Side-chain replacements in a minibinder against a Dyadobacter heavy-metal resistance protein

The starting design is a 93-residue minibinder that lays its long helix across a largely helical surface of the target, a heavy-metal resistance protein from Dyadobacter. Every structure and binding effect described here is computed, and none has been measured.

Target sequence: MKKYLFAVLAITFIYGCNSADERKNEHEGHAHHESDGPVSDETKKMLAIHDSIMPHMDKLMDYKKQIRLELEKTDSLIAIKSSEVLRARKEEAEKLHTELDRADKAMMDWMHEFKFDTLKSLDKSETEAYVADQKSKIENVKVLMNKSLLDASQFIGKIKK

Starting binder: SSGELRSELEVERLSETEYLMIFTARMGVHRFRAEYEVRLNDDGTADIERIAAEAFADEPDPDYDHIVELFERYAEFQVYEKVFDILFALAAQ

Co-folded model of the target and the binder:
Amino acid sequence: MKKYLFAVLAITFIYGCNSADERKNEHEGHAHHESDGPVSDETKKMLAIHDSIMPHMDKLMDYKKQIRLELEKTDSLIAIKSSEVLRARKEEAEKLHTELDRADKAMMDWMHEFKFDTLKSLDKSETEAYVADQKSKIENVKVLMNKSLLDASQFIGKIKK
Amino acid sequence: SSGELRSELEVERLSETEYLMIFTARMGVHRFRAEYEVRLNDDGTADIERIAAEAFADEPDPDYDHIVELFERYAEFQVYEKVFDILFALAAQ
């Protein structure tokens, strides 16, 4: 029997929200002194980090599912006969699921909170500072993503038998 | 049942400021489809509205509700990522 769930949910979501000027950045006079396009090298580096995370989202979803299934299995076994090994496995799986959720949320929040109007800022100094800050933030998202995926992979490999 | 996640986002431009985005995904026995209406605003923002969603499984699965929630989260992520790219391209003009 096929099951259909129909839900119409209106989600109004605003990307970018602050008025900002975008200007061509000067960066030590090497890459950006002359106009070489609408996007600075630092902005390109920021976007490259973002794009490097995107292929991992499939794996993140798969690991969240596998760890959720392991939690349910472990809870069933605990209900039959608890042990310190089973309780430790449950605690580890819960921590890993939380780490994966945090990485997921960090990426979504970064994209949601990005202020596109700031890229249009006429004040070069403000634009450069914003891009540097956002690049640092997306670098931290990548660290969270890579760590959560590695830890989950090691746990999943440990429990597979 | 479990399987590799496979997904696709179809993007249809309806006008200079409007898009229809259709997300589909499958994982094992589970299927998901959601439709989003996207409207670009003059101030560099966009309004994103999910206008349809459906999910089903080929066979019963006690994890069905959790898998649908994961699909919904992934769909939102893919749509927001695509809207981010569109808005960035416009801002960089």

At one end of the binder's helix, His66 hydrogen-bonds to target Arg68, and Leu70 rests against target Met61 and Lys65. In the middle, binder Arg73 forms a salt bridge with target Asp104, while binder Phe77 lies among several target methionines. At the far end, binder Phe84, Leu87, Phe88 and Ala91 gather around target Phe116. Each mutant is made from, and compared with, the best design so far, called the incumbent. All replacements are in the binder.

L87G is predicted to bind worse than the incumbent, here the starting design. Leu87 lies against target Phe116, whereas glycine hardly reaches the ring, and the binder takes a different pose. Removing the side chain plausibly costs both nonpolar contact and helix stability, since glycine makes a backbone more flexible.

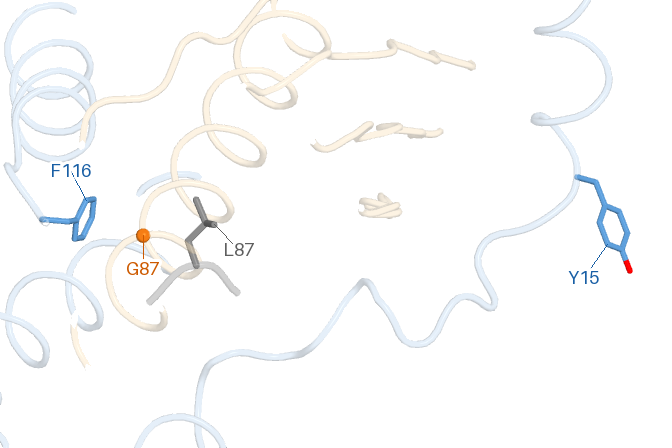
L87G beside target Tyr15 and Phe116, with the old side chain in gray, the new residue in orange and target residues in blue. These views use one predicted model apiece and draw its polar contacts as dashes; the discussion ignores those that don't recur across predictions.

The modelled affinity of I67K is about the same as the incumbent's. Neither isoleucine nor lysine keeps a consistent contact with the target, so the new charge has no evident partner, although the pose changes. The starting design stays.

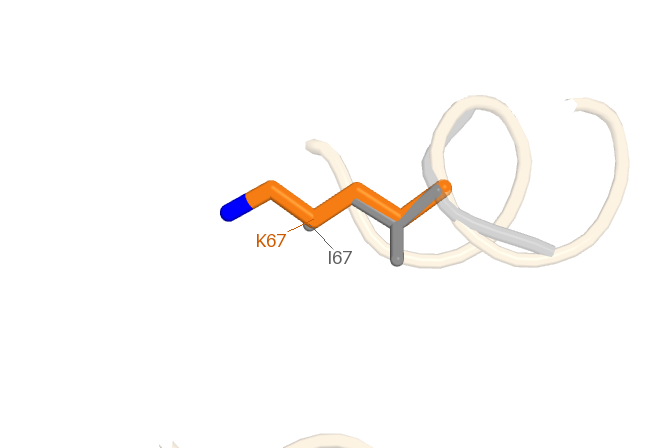
I67K, with the old binder laid onto the new pose and no target residue near enough to draw.

The predicted outcome of L87I is a loss of binding. Both isomers touch target Phe116, and the pose shifts, so the contacts alone do not explain it. Isoleucine branches closer to the backbone and suits a helix less well. Together with the glycine result, this suggests that leucine's shape or helical preference matters.

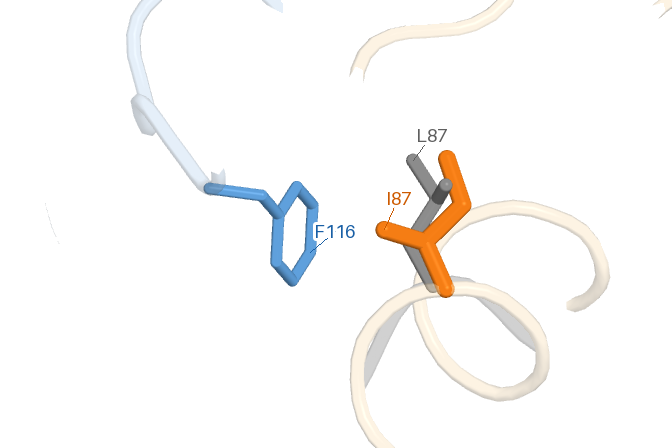
L87I beside target Phe116, with the old binder laid onto the new pose.

E81T gives an interface computed to be about as good as the incumbent's. Glu81 touches target Met54 and Met111 but sits near the like charge of target Asp51. Threonine, in a different pose, keeps only Met54. Relief of repulsion may offset the lost contact, and the replacement is not kept.

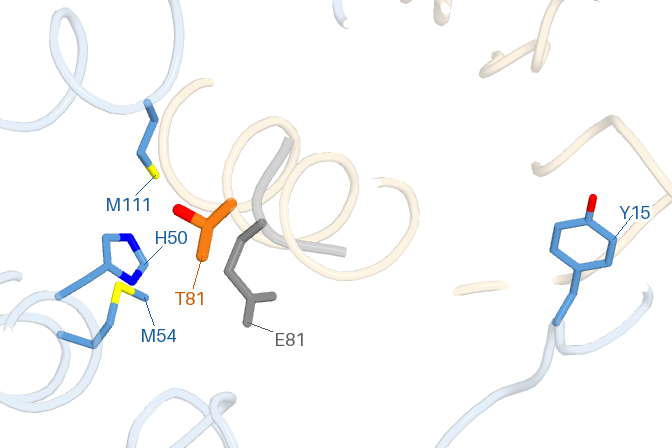
E81T with target Tyr15, His50, Met54 and Met111.

Relative to the incumbent, F77N is predicted to bind far better. Phe77 contacts target Met54, Met57, Met107, Met108 and Met111. Asparagine retains only Met108 but hydrogen-bonds to target Asp104, and the binder adopts a different pose. An aromatic ring among methionines looks like a natural match, yet a smaller side chain with a polar partner may let the whole binder seat better. This mutant becomes the incumbent.

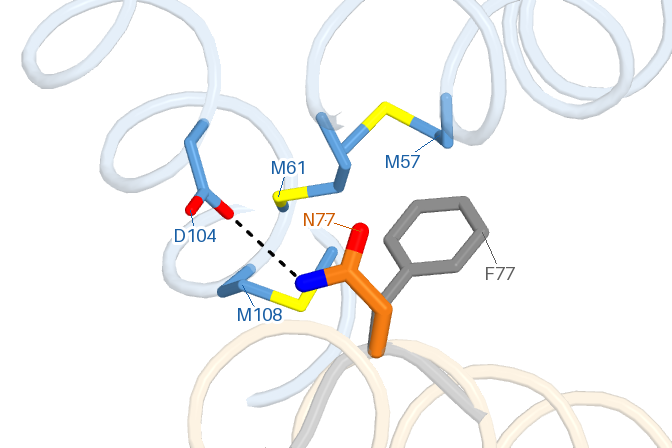
F77N with target Met57, Met61, Asp104 and Met108, the old binder laid onto the new pose.

The binder bearing F84W is expected to hold the target far less well than the incumbent. Phe84 occupies a pocket formed by target Leu47, His50, Trp110, Met111, Phe114 and Phe116. Tryptophan touches the same residues, but from a different pose. Its larger ring may fit only by displacing the rest of the binder.

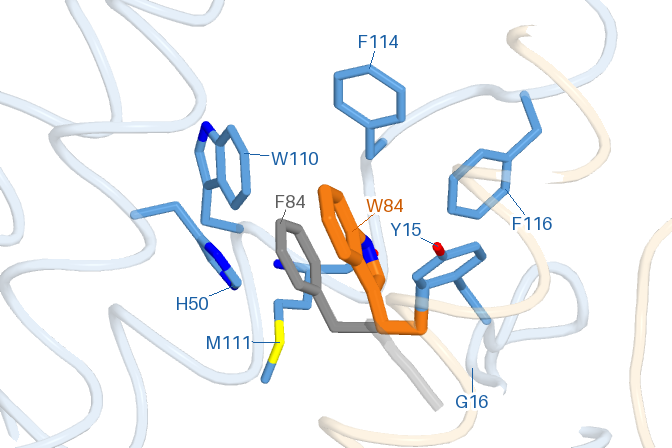
F84W among target residues including His50, Trp110, Met111, Phe114 and Phe116.

H66V comes out ahead of the incumbent in the predictions. His66 now leans on target Arg68 and hydrogen-bonds to target Glu72. Valine gives up that bond and nestles against target Lys65, Arg68 and Leu69, a reminder that lysine and arginine have nonpolar stems. As the pose shifts, binder Glu69 gains a salt bridge to target Arg68, and binder Met27 leaves target Lys65. Both the packing and the new charge pair may contribute. The incumbent now carries F77N+H66V.

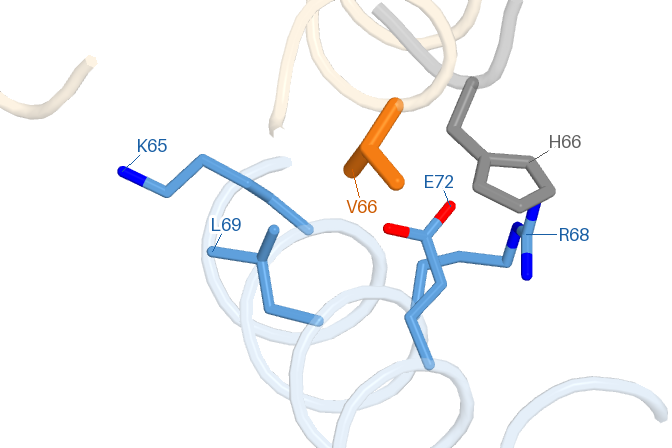
H66V with target Lys65, Arg68, Leu69 and Glu72.

Made on this new incumbent, F84W again has a far lower predicted affinity. The pocket partners are unchanged, but the pose shifts. Binder Gly44 loses a backbone hydrogen bond with target Phe116, and binder Val66 loses touch with target Lys65. Binder Asp63 does move away from the like charge of target Glu72, evidently without making up the loss. The repeat supports the idea that tryptophan is too bulky here.

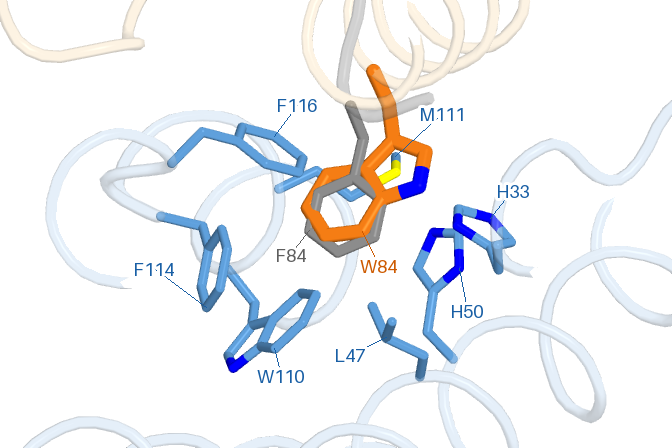
F84W with target residues including Leu47, His50, Trp110, Met111, Phe114 and Phe116.

A46G brings no real change in computed binding. This strand position hydrogen-bonds to target His112 through its backbone, and glycine preserves the bond despite a shift in pose. The methyl group seems to add little, and the incumbent keeps Ala46.

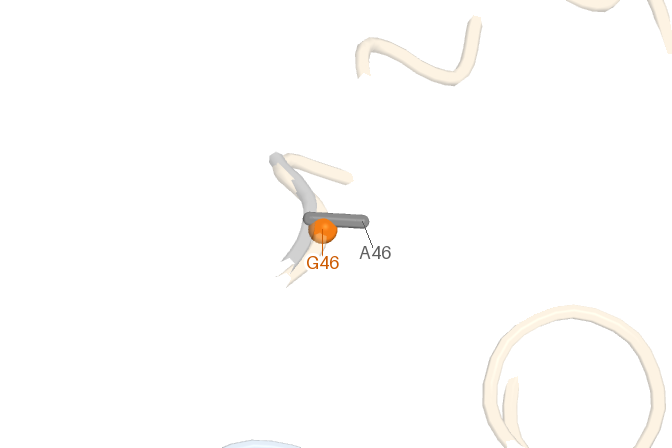
A46G, with the old binder laid onto the new pose and no target residue drawn.

The modelled interface of E81R is worse than the incumbent's. Glutamate and arginine both touch target Met54, and the pose shifts. The reversed charge or the longer side chain could be responsible, but the contacts do not settle the matter.

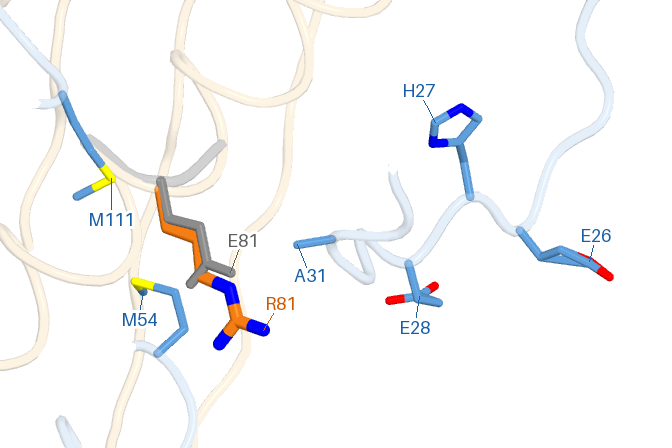
E81R with target Glu26, His27, Glu28, Ala31, Met54 and Met111.

Compared with the incumbent, T45Y is expected to bind worse. Thr45 rests on target Lys115. Tyrosine reaches target Glu113 as well, and in the shifted pose binder Ala91 meets target Lys120. However, two backbone pairings disappear, binder Asp43 with target Asp117 and binder Gly44 with target Phe116. The added side-chain contact apparently does not repay those hydrogen bonds.

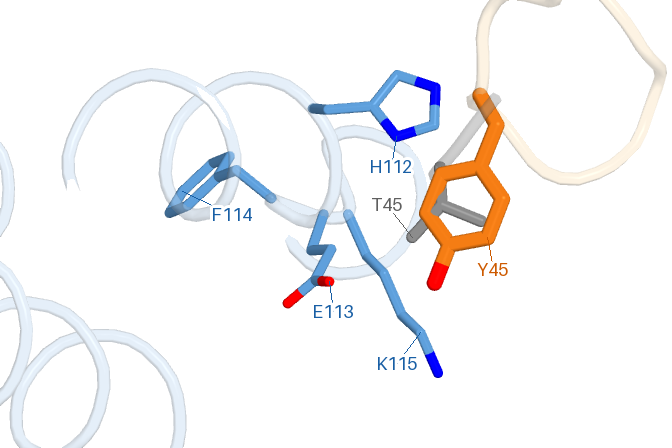
T45Y with target His112, Glu113, Phe114 and Lys115.

A binder carrying R6H is predicted to stick about as well as the incumbent. The pose shifts, but neither residue at this first-strand position engages the target steadily, which fits a neutral result. Arg6 stays.

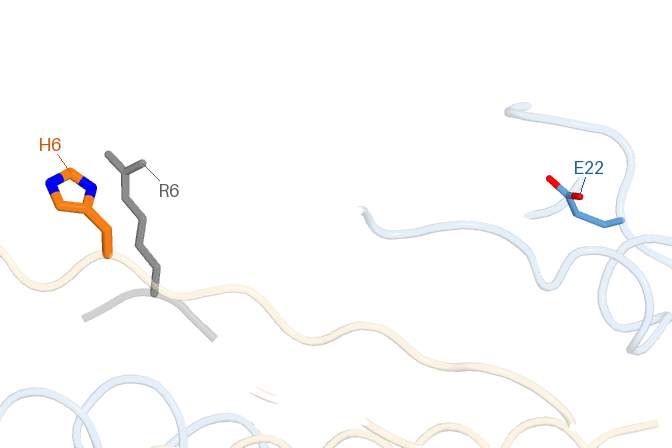
R6H with target Glu22.

I48K falls behind the incumbent in predicted binding. Ile48 only grazes target His112, whereas lysine hydrogen-bonds to it. The pose shifts, and binder Ala46 loses its own backbone bond to that histidine, while binder Ser7 gains a backbone pairing with target Cys17. The new bonds may be worth less than the arrangement they displace.

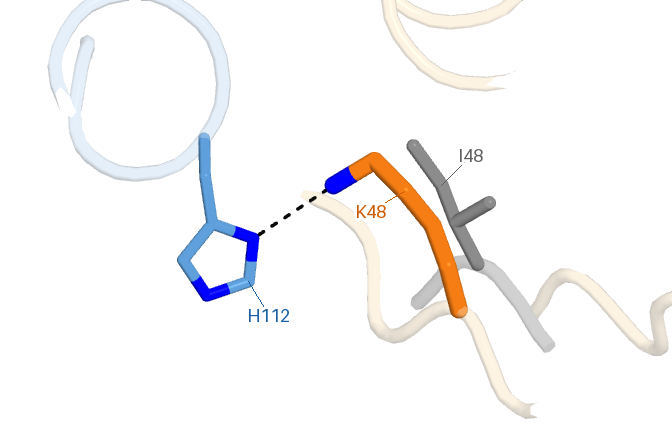
I48K beside target His112.

The computed affinity of F84M is far below the incumbent's. Phenylalanine fills the largely aromatic pocket around target Trp110, Phe114 and Phe116, but the mutant cannot be placed reliably, so its contacts are unknown. With tryptophan also disfavored, the likely lesson is that the pocket needs a ring of a particular size, and nonpolar character alone is not enough.

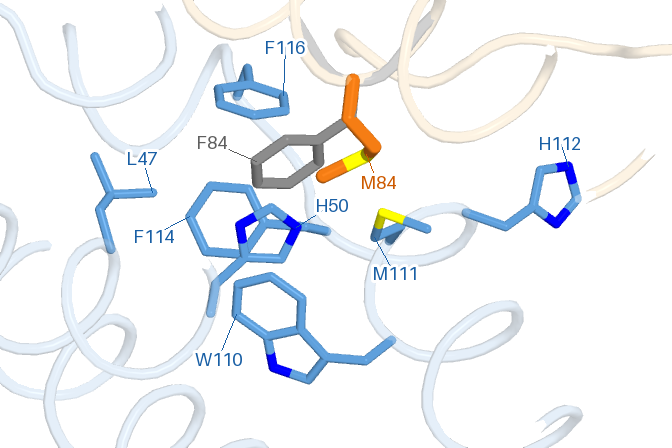
F84M laid onto the earlier design's pose, with target Leu47, His50, Trp110, Met111, His112, Phe114 and Phe116.

G44W leads to a predicted loss of binding. Gly44 pairs with the backbone of target Phe116. In a different pose, tryptophan pairs with the backbone of target Cys17 instead and touches target Cys17, Asn18, Phe116, Asp117 and Lys120. Glycine's lack of a side chain may be what allows the original close approach.

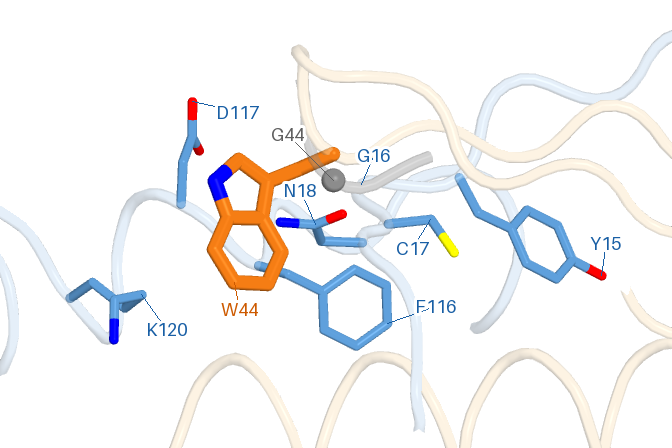
G44W with target residues including Cys17, Asn18, Phe116, Asp117 and Lys120, the old binder laid onto the new pose.

For E81S, the predicted interface is far worse than the incumbent's. Serine still touches target Met54, and as the pose shifts, binder Leu70, Arg73 and Tyr74 add packing against target Lys64, Asp104 and Met57, respectively. But binder Asp43 and Gly44 lose their backbone pairings, and binder Thr45 leaves target Lys115, which probably accounts for the drop. The similarly small threonine was tolerated here, but in the starting design, which did not have those contacts to lose.

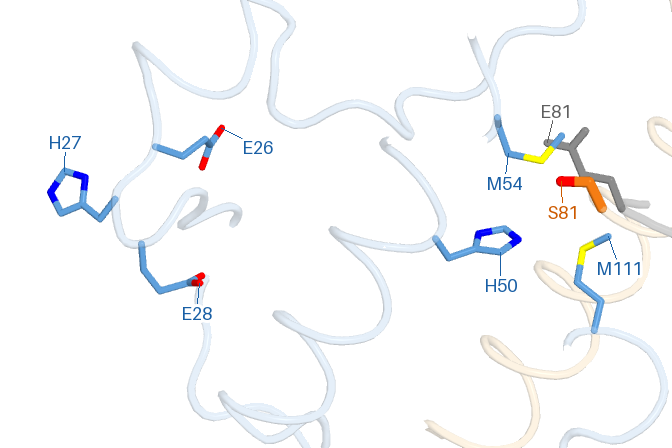
E81S with target Glu26, His27, Glu28, His50, Met54 and Met111.

The best design overall is F77N+H66V, which has a confidently modelled interface and is predicted to bind far better than the start.

Final binder: SSGELRSELEVERLSETEYLMIFTARMGVHRFRAEYEVRLNDDGTADIERIAAEAFADEPDPDYDVIVELFERYAENQVYEKVFDILFALAAQ

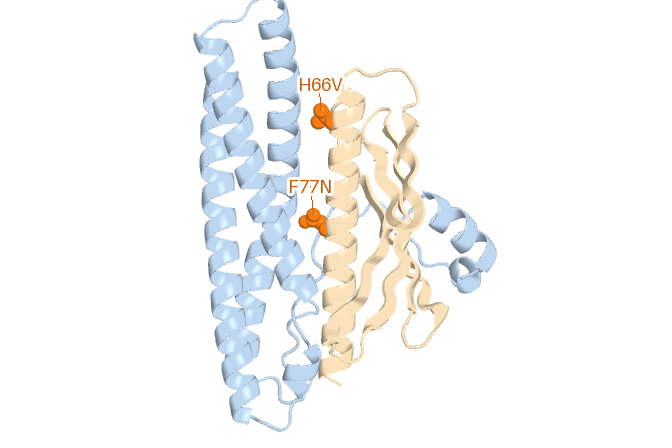
The final complex, with the target in pale blue, the binder in pale orange and the side chains from F77N+H66V as orange spheres.

Against this target, the predictions favor a helix anchored by phenylalanine at binder position 84, in the pocket around target Trp110 and Phe116, with leucine at 87 alongside. At 77 they favor the small polar asparagine, which can reach target Asp104, and at 66 the compact nonpolar valine, against target Lys65, Arg68 and Leu69. Salt bridges from binder Glu69 to target Arg68 and from binder Arg73 to target Asp104 accompany this arrangement, though neither is tested directly. In this pose, glutamate at 81 is preferred to arginine or serine.

The predictions also favor keeping binder residues 43 to 46 close enough for their backbone to hydrogen-bond with target His112, Phe116 and Asp117. They disfavor large aromatic side chains at 44 or 45, lysine at 48, tryptophan or methionine at 84, and glycine or isoleucine at 87. Extra side-chain contact is consistently a poor predicted trade when it costs those backbone bonds.